# Nanobody substitutions against a streptococcal pyrophosphokinase

The target is 2-amino-4-hydroxy-6-hydroxymethyldihydropteridine diphosphokinase from Streptococcus: MKHLAYLSIGGNMGNRQAYLQAALDKLASHPGCQLGLVSNIYETPAWGKTDQADFLNLACQVYTDLSAQDFLSACQNIEQELDRVRIEKWGQRTIDLDIIFWDEEKIQEENLIVPHPYAHERAFVLNPLAEIASDYRHPILKKVVSDLLAELGEQKDIKIFK

The starting nanobody, numbered sequentially along its chain, is: QVQLQESGGGLVQAGGSLRLSCAASGTSISDDSFGWYRQAPGKEREFVAAITYDGSTFYADSVKGRFTISRDNAKNTVYLQMNSLKPEDTAVYYCAVKERTERFTPSEYYWGQGTQVTVSS

Folding the sequences together gives this model.
Amino acid sequence: MKHLAYLSIGGNMGNRQAYLQAALDKLASHPGCQLGLVSNIYETPAWGKTDQADFLNLACQVYTDLSAQDFLSACQNIEQELDRVRIEKWGQRTIDLDIIFWDEEKIQEENLIVPHPYAHERAFVLNPLAEIASDYRHPILKKVVSDLLAELGEQKDIKIFK
Amino acid sequence: QVQLQESGGGLVQAGGSLRLSCAASGTSISDDSFGWYRQAPGKEREFVAAITYDGSTFYADSVKGRFTISRDNAKNTVYLQMNSLKPEDTAVYYCAVKERTERFTPSEYYWGQGTQVTVSS
Repeated sequence: MKHLAYLSIGGNMGNRQAYLQAALDKLASHPGCQLGLVSNIYETPAWGKTDQADFLNLACQVYTDLSAQDFLSACQNIEQELDRVRIEKWGQRTIDLDIIFWDEEKIQEENLIVPHPYAHERAFVLNPLAEIASDYRHPILKKVVSDLLAELGEQKDIKIFK
Repeated sequence: QVQLQESGGGLVQAGGSLRLSCAASGTSISDDSFGWYRQAPGKEREFVAAITYDGSTFYADSVKGRFTISRDNAKNTVYLQMNSLKPEDTAVYYCAVKERTERFTPSEYYWGQGTQVTVSS
């Protein structure tokens, strides 16, 4: 496999754990992809609303022969496939697959910006990511993921999901 | 052992169509995931299309809307319908199978011999 991608996968609708597992299974089933390390699942409180379920998030490595654009398209297809099942019943999105890193590259395209422009500000991204990529050096910020996580400070409300 | 045999390649004019076939033996295609790859002279092999065991399909951006991957479980065969062909589609096309395994267990891959597709301008 020519490339290594880091994903953040998350959702707060329906059977959250089952949708995360289904996304991983679809990635693992793709002939051009192979799963690497997968973090624990983390639970984050829904922001500002009490009528939404808490978010579940994980990070994973995917080794792939796909180009970055073809890998993005595969991730979007997985989102659409999982959303299509729910749209048939309820009409809302269930899962997001976000590309955080692609090798050690910087990509600046209309539909794909890597490293993800906001990942370093998001505890729900950095906590799972630090399990599998603590020493990964951000190609723009020139800091390792563990340092980026430490800069966010204490996150009292984020916990590993059981 | 798993064996893959591609067929359906040939010479076609730009704008034309071809259908590639990949006949599998030694496995049931309903249990595995299949991909089409292509390699032009002097270039790296590139992903074209995939169909997973659960029926999800994936396409390279360069072929999306023009190519369709499908399977016929009764014939144990995977197809690539190629429409609106362009000279840049000229390549050897390879069928590959990825055996279904546990999520984190490395999968076995098997490749066909390839079939030549040539698109003339």

Every structure and binding effect described here is computed, and none is measured.

## T57N

The binder's T57, in CDR2, hydrogen-bonds through its backbone to the target's N77. What does T57N do?

Predicted binding is essentially unchanged, so the starting design remains the incumbent, the best design so far. Asparagine keeps the bond, which probably depends little on the side chain.

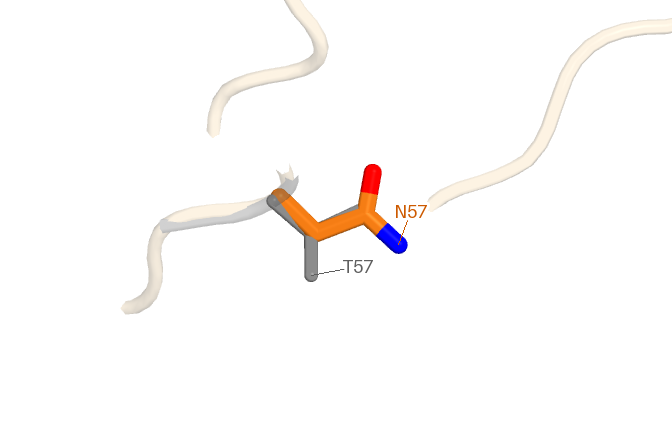
T57N has no target residue near enough to draw; close-ups show old side chains in gray, new ones in orange and target residues in blue. Here and below, any dashes link polar atoms that lie close in one sampled model; only those that persist from model to model count as bonds in the text.

## Y53N

In CDR2, Y53 rests against the target's helical S29. How does Y53N fare?

Predicted affinity falls sharply, and the incumbent stays. The variant has no reliable binding pose. A small amide probably cannot replace the broad surface of the ring.

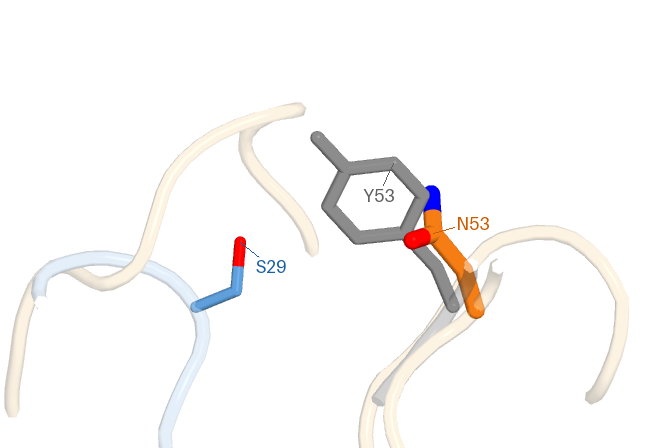
Y53N is overlaid on the earlier pose, beside target S29.

## F58Y

F58, also in CDR2, lies against the target's H30 and the helix residues A74, N77 and I78. What follows from F58Y?

Predicted binding is improved, and this variant becomes the incumbent. Tyrosine touches the same four residues. Elsewhere, binder Y109 gains a hydrogen bond to the target's C33 backbone, while binder S33 loses its packing with P31. The hydroxyl may suit this partly polar patch, though it forms no identified bond.

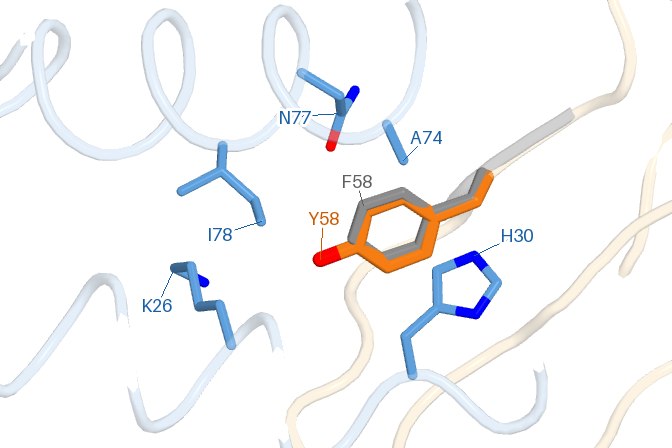
F58Y is shown with target K26, H30, A74, N77 and I78.

## F34N and S107A

F34 in CDR1 only grazes the target's P31, and S107 in CDR3 makes a backbone hydrogen bond to the target's Q34. What happens with F34N and S107A together?

The modelled interaction gets stronger, and both substitutions are carried forward. N34 still grazes P31, and A107 has no steady contact. Binder Y109 loses its packing on the target's M1 and its bond to C33. These contacts do not explain the gain.

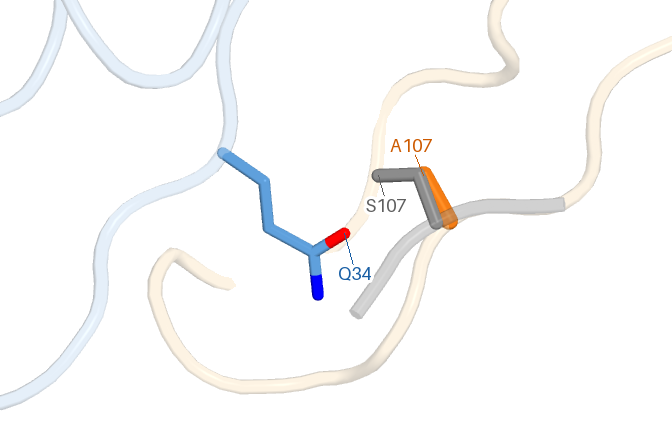
S107A is shown with target Q34.

## F104W

The incumbent's F104, in CDR3, leans on the target's V38. What is the effect of F104W?

The predicted effect is strongly negative, and the variant is dropped. No dependable pose emerges, so the cause is uncertain. The larger ring may fit poorly with the loop as it stands.

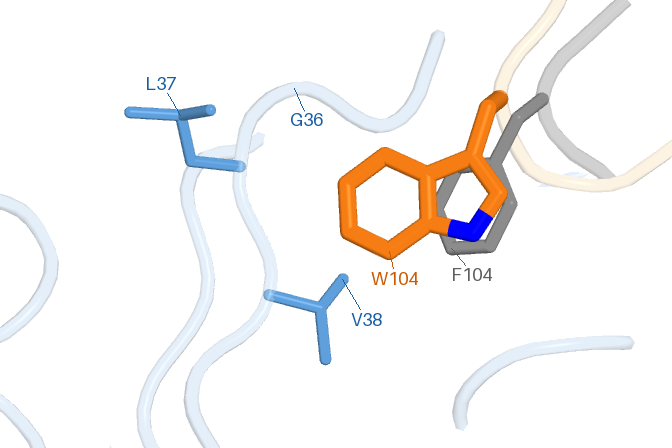
F104W is overlaid on the earlier pose, near target G36, L37 and V38.

## S33I

The binder's S33, in CDR1, hydrogen-bonds to the target's S29 backbone and in the incumbent again touches P31. How does S33I compare?

Predicted binding is greatly reduced, so serine stays. The variant cannot be placed on the target with confidence. Isoleucine has no hydroxyl for that bond, and its branched side chain may also crowd the site.

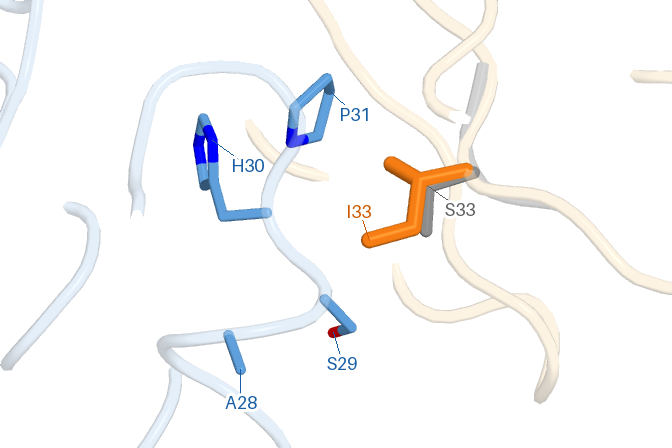
S33I is overlaid on the earlier pose, with target A28, S29, H30 and P31.

## D32N

The binder's D32, in CDR1, has no steady contact with the target. What comes of D32N?

Predicted affinity rises, making this the new incumbent. N32 has no steady contact either, so no direct interaction explains the result. Removing a negative charge might ease repulsion from acidic target residues such as D25, or help the loop settle.

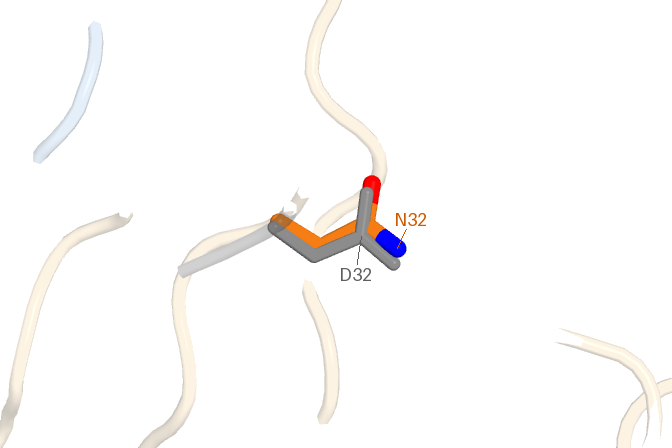
D32N is shown with no target residue close enough to draw.

## S33W

Binder S33 still bonds to the target's S29 backbone and sits against P31. What does S33W bring?

The modelled interaction gets much weaker, and the incumbent stands. No credible pose is found. Like isoleucine, tryptophan removes the hydroxyl, and it probably needs far more room than the site offers.

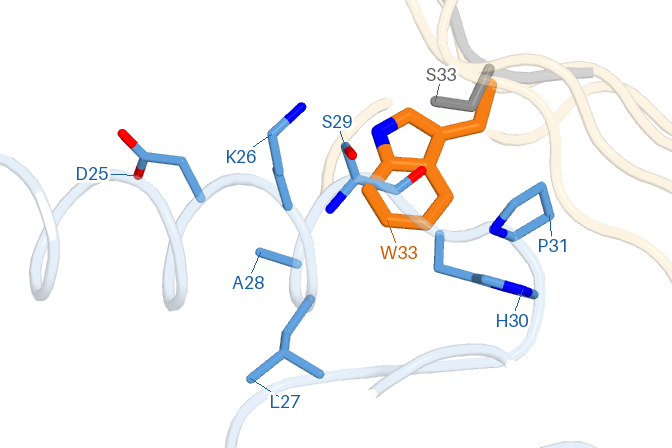
S33W is overlaid on the earlier pose, with target residues D25 through P31.

## Y109I

Y109 in CDR3 both packs against the target's P31 and hydrogen-bonds to its backbone. Where does Y109I lead?

Predicted affinity falls steeply, so tyrosine is kept. The variant's pose is unreliable. Isoleucine offers neither a flat ring to lay against proline nor a hydroxyl, and both losses may matter.

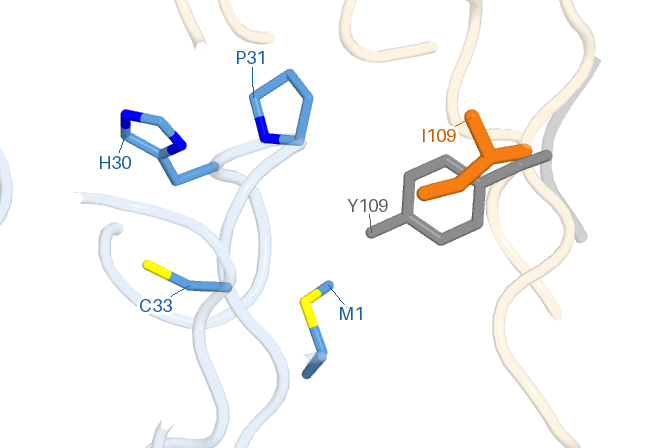
Y109I is overlaid on the earlier pose, with target M1, H30, P31 and C33.

## Y58F

Binder Y58 covers the target's H30, A74, N77 and I78. With the other substitutions now in place, what does the reversal Y58F do?

Predicted binding is reduced, and Y58 stays. Phenylalanine reaches the same residues, so the contacts again give no explanation. Still, the comparison favors the hydroxyl in both directions.

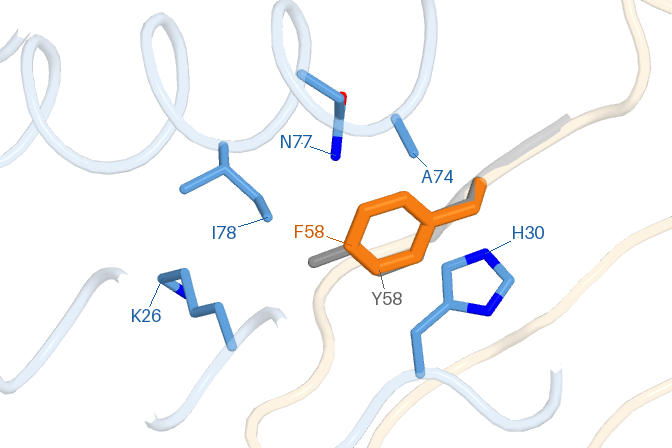
Y58F is shown with target K26, H30, A74, N77 and I78.

## A107S

The incumbent's A107 just brushes the target's Q34. What happens when A107S restores the original residue?

Predicted binding is about the same, and the incumbent keeps alanine. Serine makes no steady contact and does not recover its earlier bond. This suggests that F34N supplied the gain in the earlier pair, although it is never tested alone.

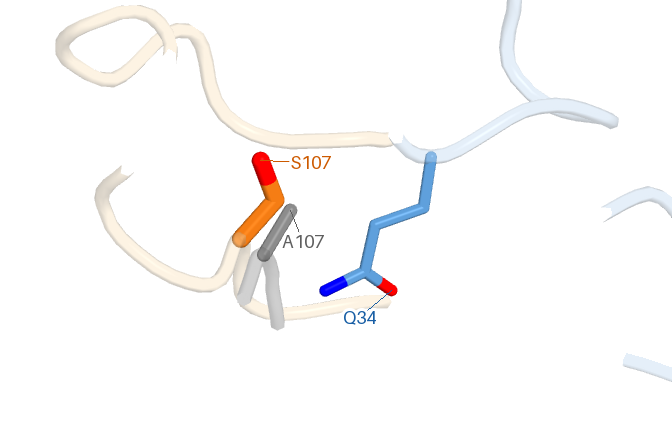
A107S is shown with target Q34.

## P106Y

P106 in CDR3 makes only glancing contact with the target's Q34. How does P106Y turn out?

The predicted effect is negative, and the variant is set aside. Tyrosine finds no steady partner. Binder R103 also loses its hydrogen bond to the target's Q21, its packing on L24 and its salt bridge with D25. The substitution probably shifts the loop without offering anything in return.

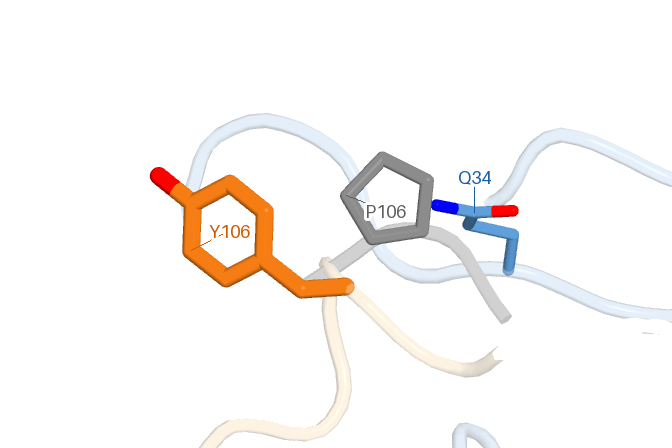
P106Y is shown with target Q34.

## Y109W

Binder Y109 meets the target's P31 through both packing and a bond to its backbone. What about Y109W?

The modelled interaction gets weaker, so the incumbent holds. Tryptophan still lies against P31, but the hydrogen bond disappears, as does the one from framework Y37 to the target's G32 backbone. The loss is milder than with isoleucine, suggesting that an aromatic ring does part of tyrosine's job.

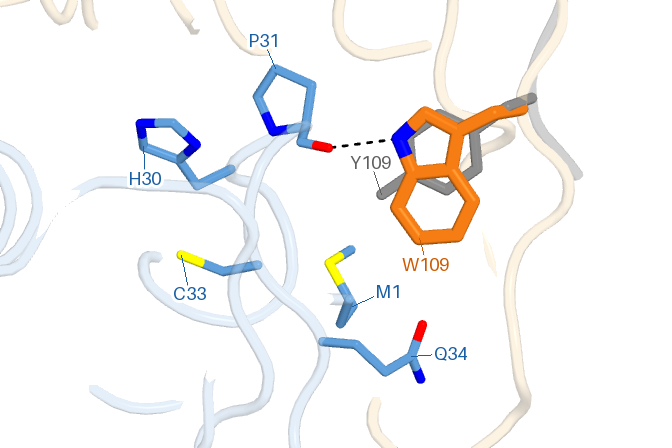
Y109W is shown with target M1, H30, P31, C33 and Q34.

## A107H

Binder A107 lies at the edge of contact with the target's Q34. What does A107H change?

Predicted binding is reduced by a wide margin, and alanine remains. Histidine only skims the target's A28 and Q34, which hardly explains so large a loss. Since alanine and serine perform alike, the loop may need a small residue here.

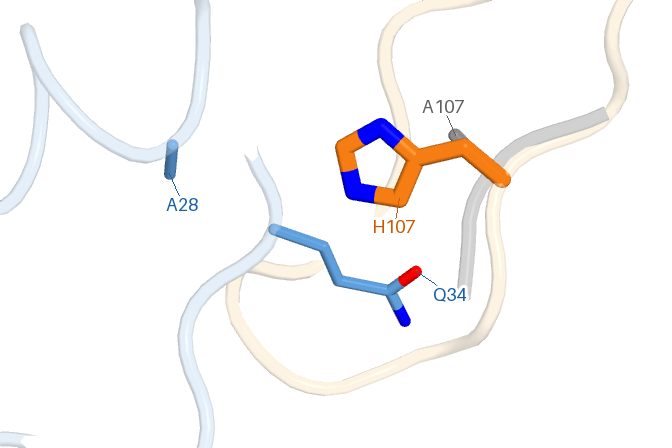
A107H is shown with target A28 and Q34.

## S33A

Binder S33 contacts the target's P31 and bonds to the S29 backbone. What is the result of S33A?

Predicted affinity falls a long way, and serine is retained. Alanine keeps the P31 contact but loses the bond. Binder Y37 also loses its bond to the target's G32, while binder S56 gains one to E81. Alanine is too small to cause crowding, so the missing hydroxyl is the likely common problem at this position.

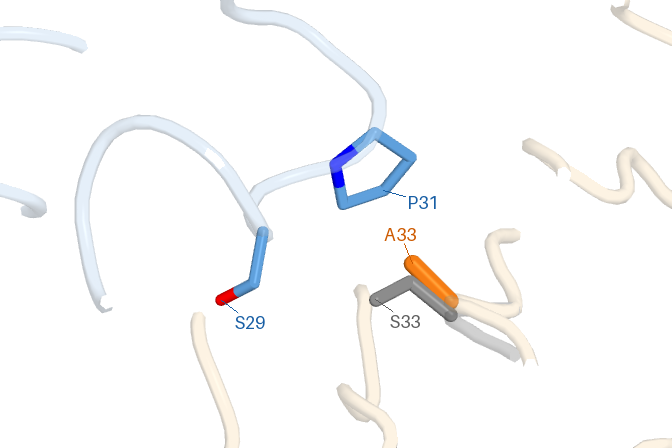
S33A is shown with target S29 and P31.

## R103P, F104W and P106D

In CDR3, R103 hydrogen-bonds to the target's Q21, packs against L24 and L35, and forms a salt bridge with D25. Binder F104 touches the target's V38, and P106 grazes Q34. What do R103P, F104W and P106D do together?

The predicted effect is positive, and all three enter the incumbent. Neither P103 nor D106 has a steady contact, while W104 now rests on the target's L35, a hydrophobic strand residue. Moving the proline may reshape the loop so that tryptophan, unfavorable as a lone substitution earlier, can fit. No single substitution can be given the credit.

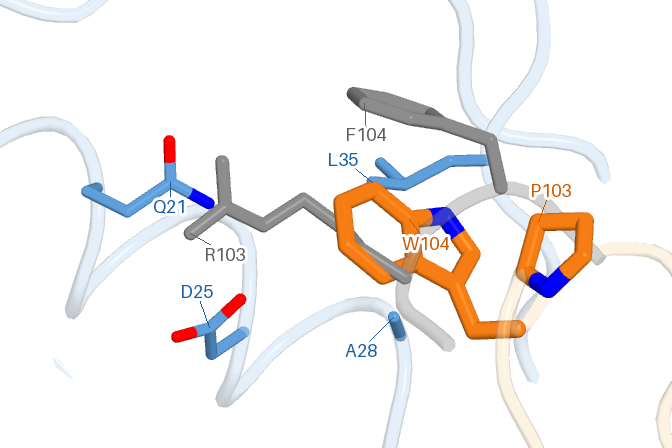
R103P and F104W are shown with target Q21, D25, A28 and L35, with the old binder overlaid on the new pose.

## G35F, A50Y and W104A

The binder's G35 in CDR1 is marginally in contact with the target's P31, A50 in CDR2 packs against it, and W104 lies on the target's L35. How do G35F, A50Y and W104A fare as a set?

The modelled interaction gets far weaker, and the incumbent is kept. There is no trustworthy pose. Two new rings may crowd P31 while alanine gives up the L35 packing, but these effects cannot be separated.

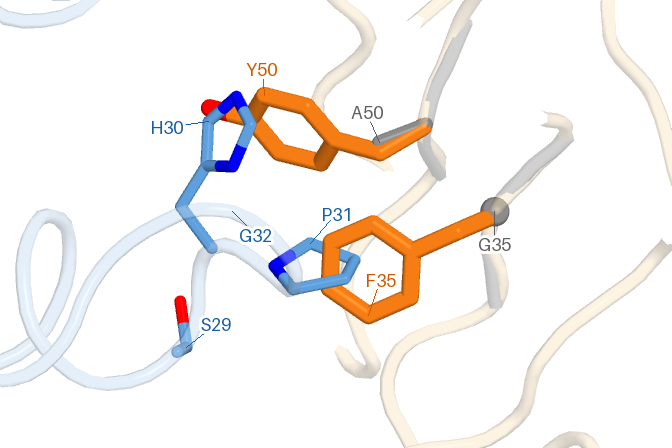
A50Y and G35F are overlaid on the earlier pose, with target S29, H30, P31 and G32.

## S33A, Y53H and Y58I

Binder S33 bonds to the target's S29 backbone and touches P31, Y53 rests on S29, and Y58 covers H30, A74, N77 and I78. What follows from combining S33A, Y53H and Y58I?

Predicted binding is severely reduced, and none is carried forward. No convincing pose results. S33A alone already causes a large predicted loss, so this says little about the two tyrosine replacements.

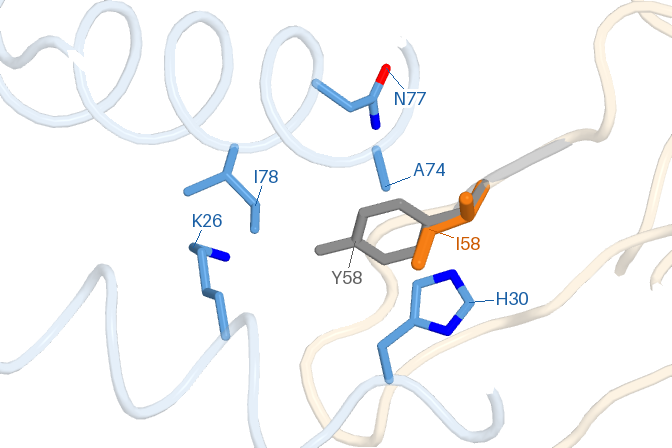
Y58I is overlaid on the earlier pose, with target K26, H30, A74, N77 and I78.

## The resulting design

The best design overall carries D32N, F34N, F58Y, R103P, F104W, P106D and S107A. Its predicted binding is much improved over the start, and its interface is modelled with confidence.

Its sequence is: QVQLQESGGGLVQAGGSLRLSCAASGTSISDNSNGWYRQAPGKEREFVAAITYDGSTYYADSVKGRFTISRDNAKNTVYLQMNSLKPEDTAVYYCAVKERTEPWTDAEYYWGQGTQVTVSS

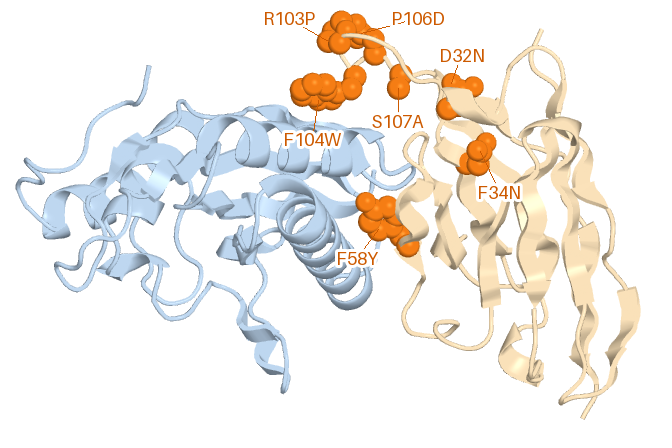
The final complex shows the target in pale blue, the binder in pale orange and side chains that differ from the start as orange spheres.

## What does this target want from a binder?

The predictions favor a close fit around target residues A28 to C33, with hydrogen bonds to their backbone. On the binder, that means serine at 33 and tyrosine at 109, with tyrosine also preferred at 53 against the target's S29 and at 58 against H30 and the neighboring helix.

Binder K98 and Y37 bond to the same stretch of backbone, and E44 and D54 form salt bridges with the target's K2 and K26, although none of these four is varied. In CDR3, the predictions favor W104 on the target's L35 when accompanied by P103 and D106, a loop in which binder T105 makes a backbone bond to Q34. They also favor asparagine at binder position 32 and probably at 34, despite little or no direct contact.

The predictions weigh against removing the hydroxyls at binder positions 33, 58 and 109, placing a bulky residue at 107, and introducing W104 or Y106 alone. Large rings at 35 and 50 are suspect too, though they appear only within a combined substitution.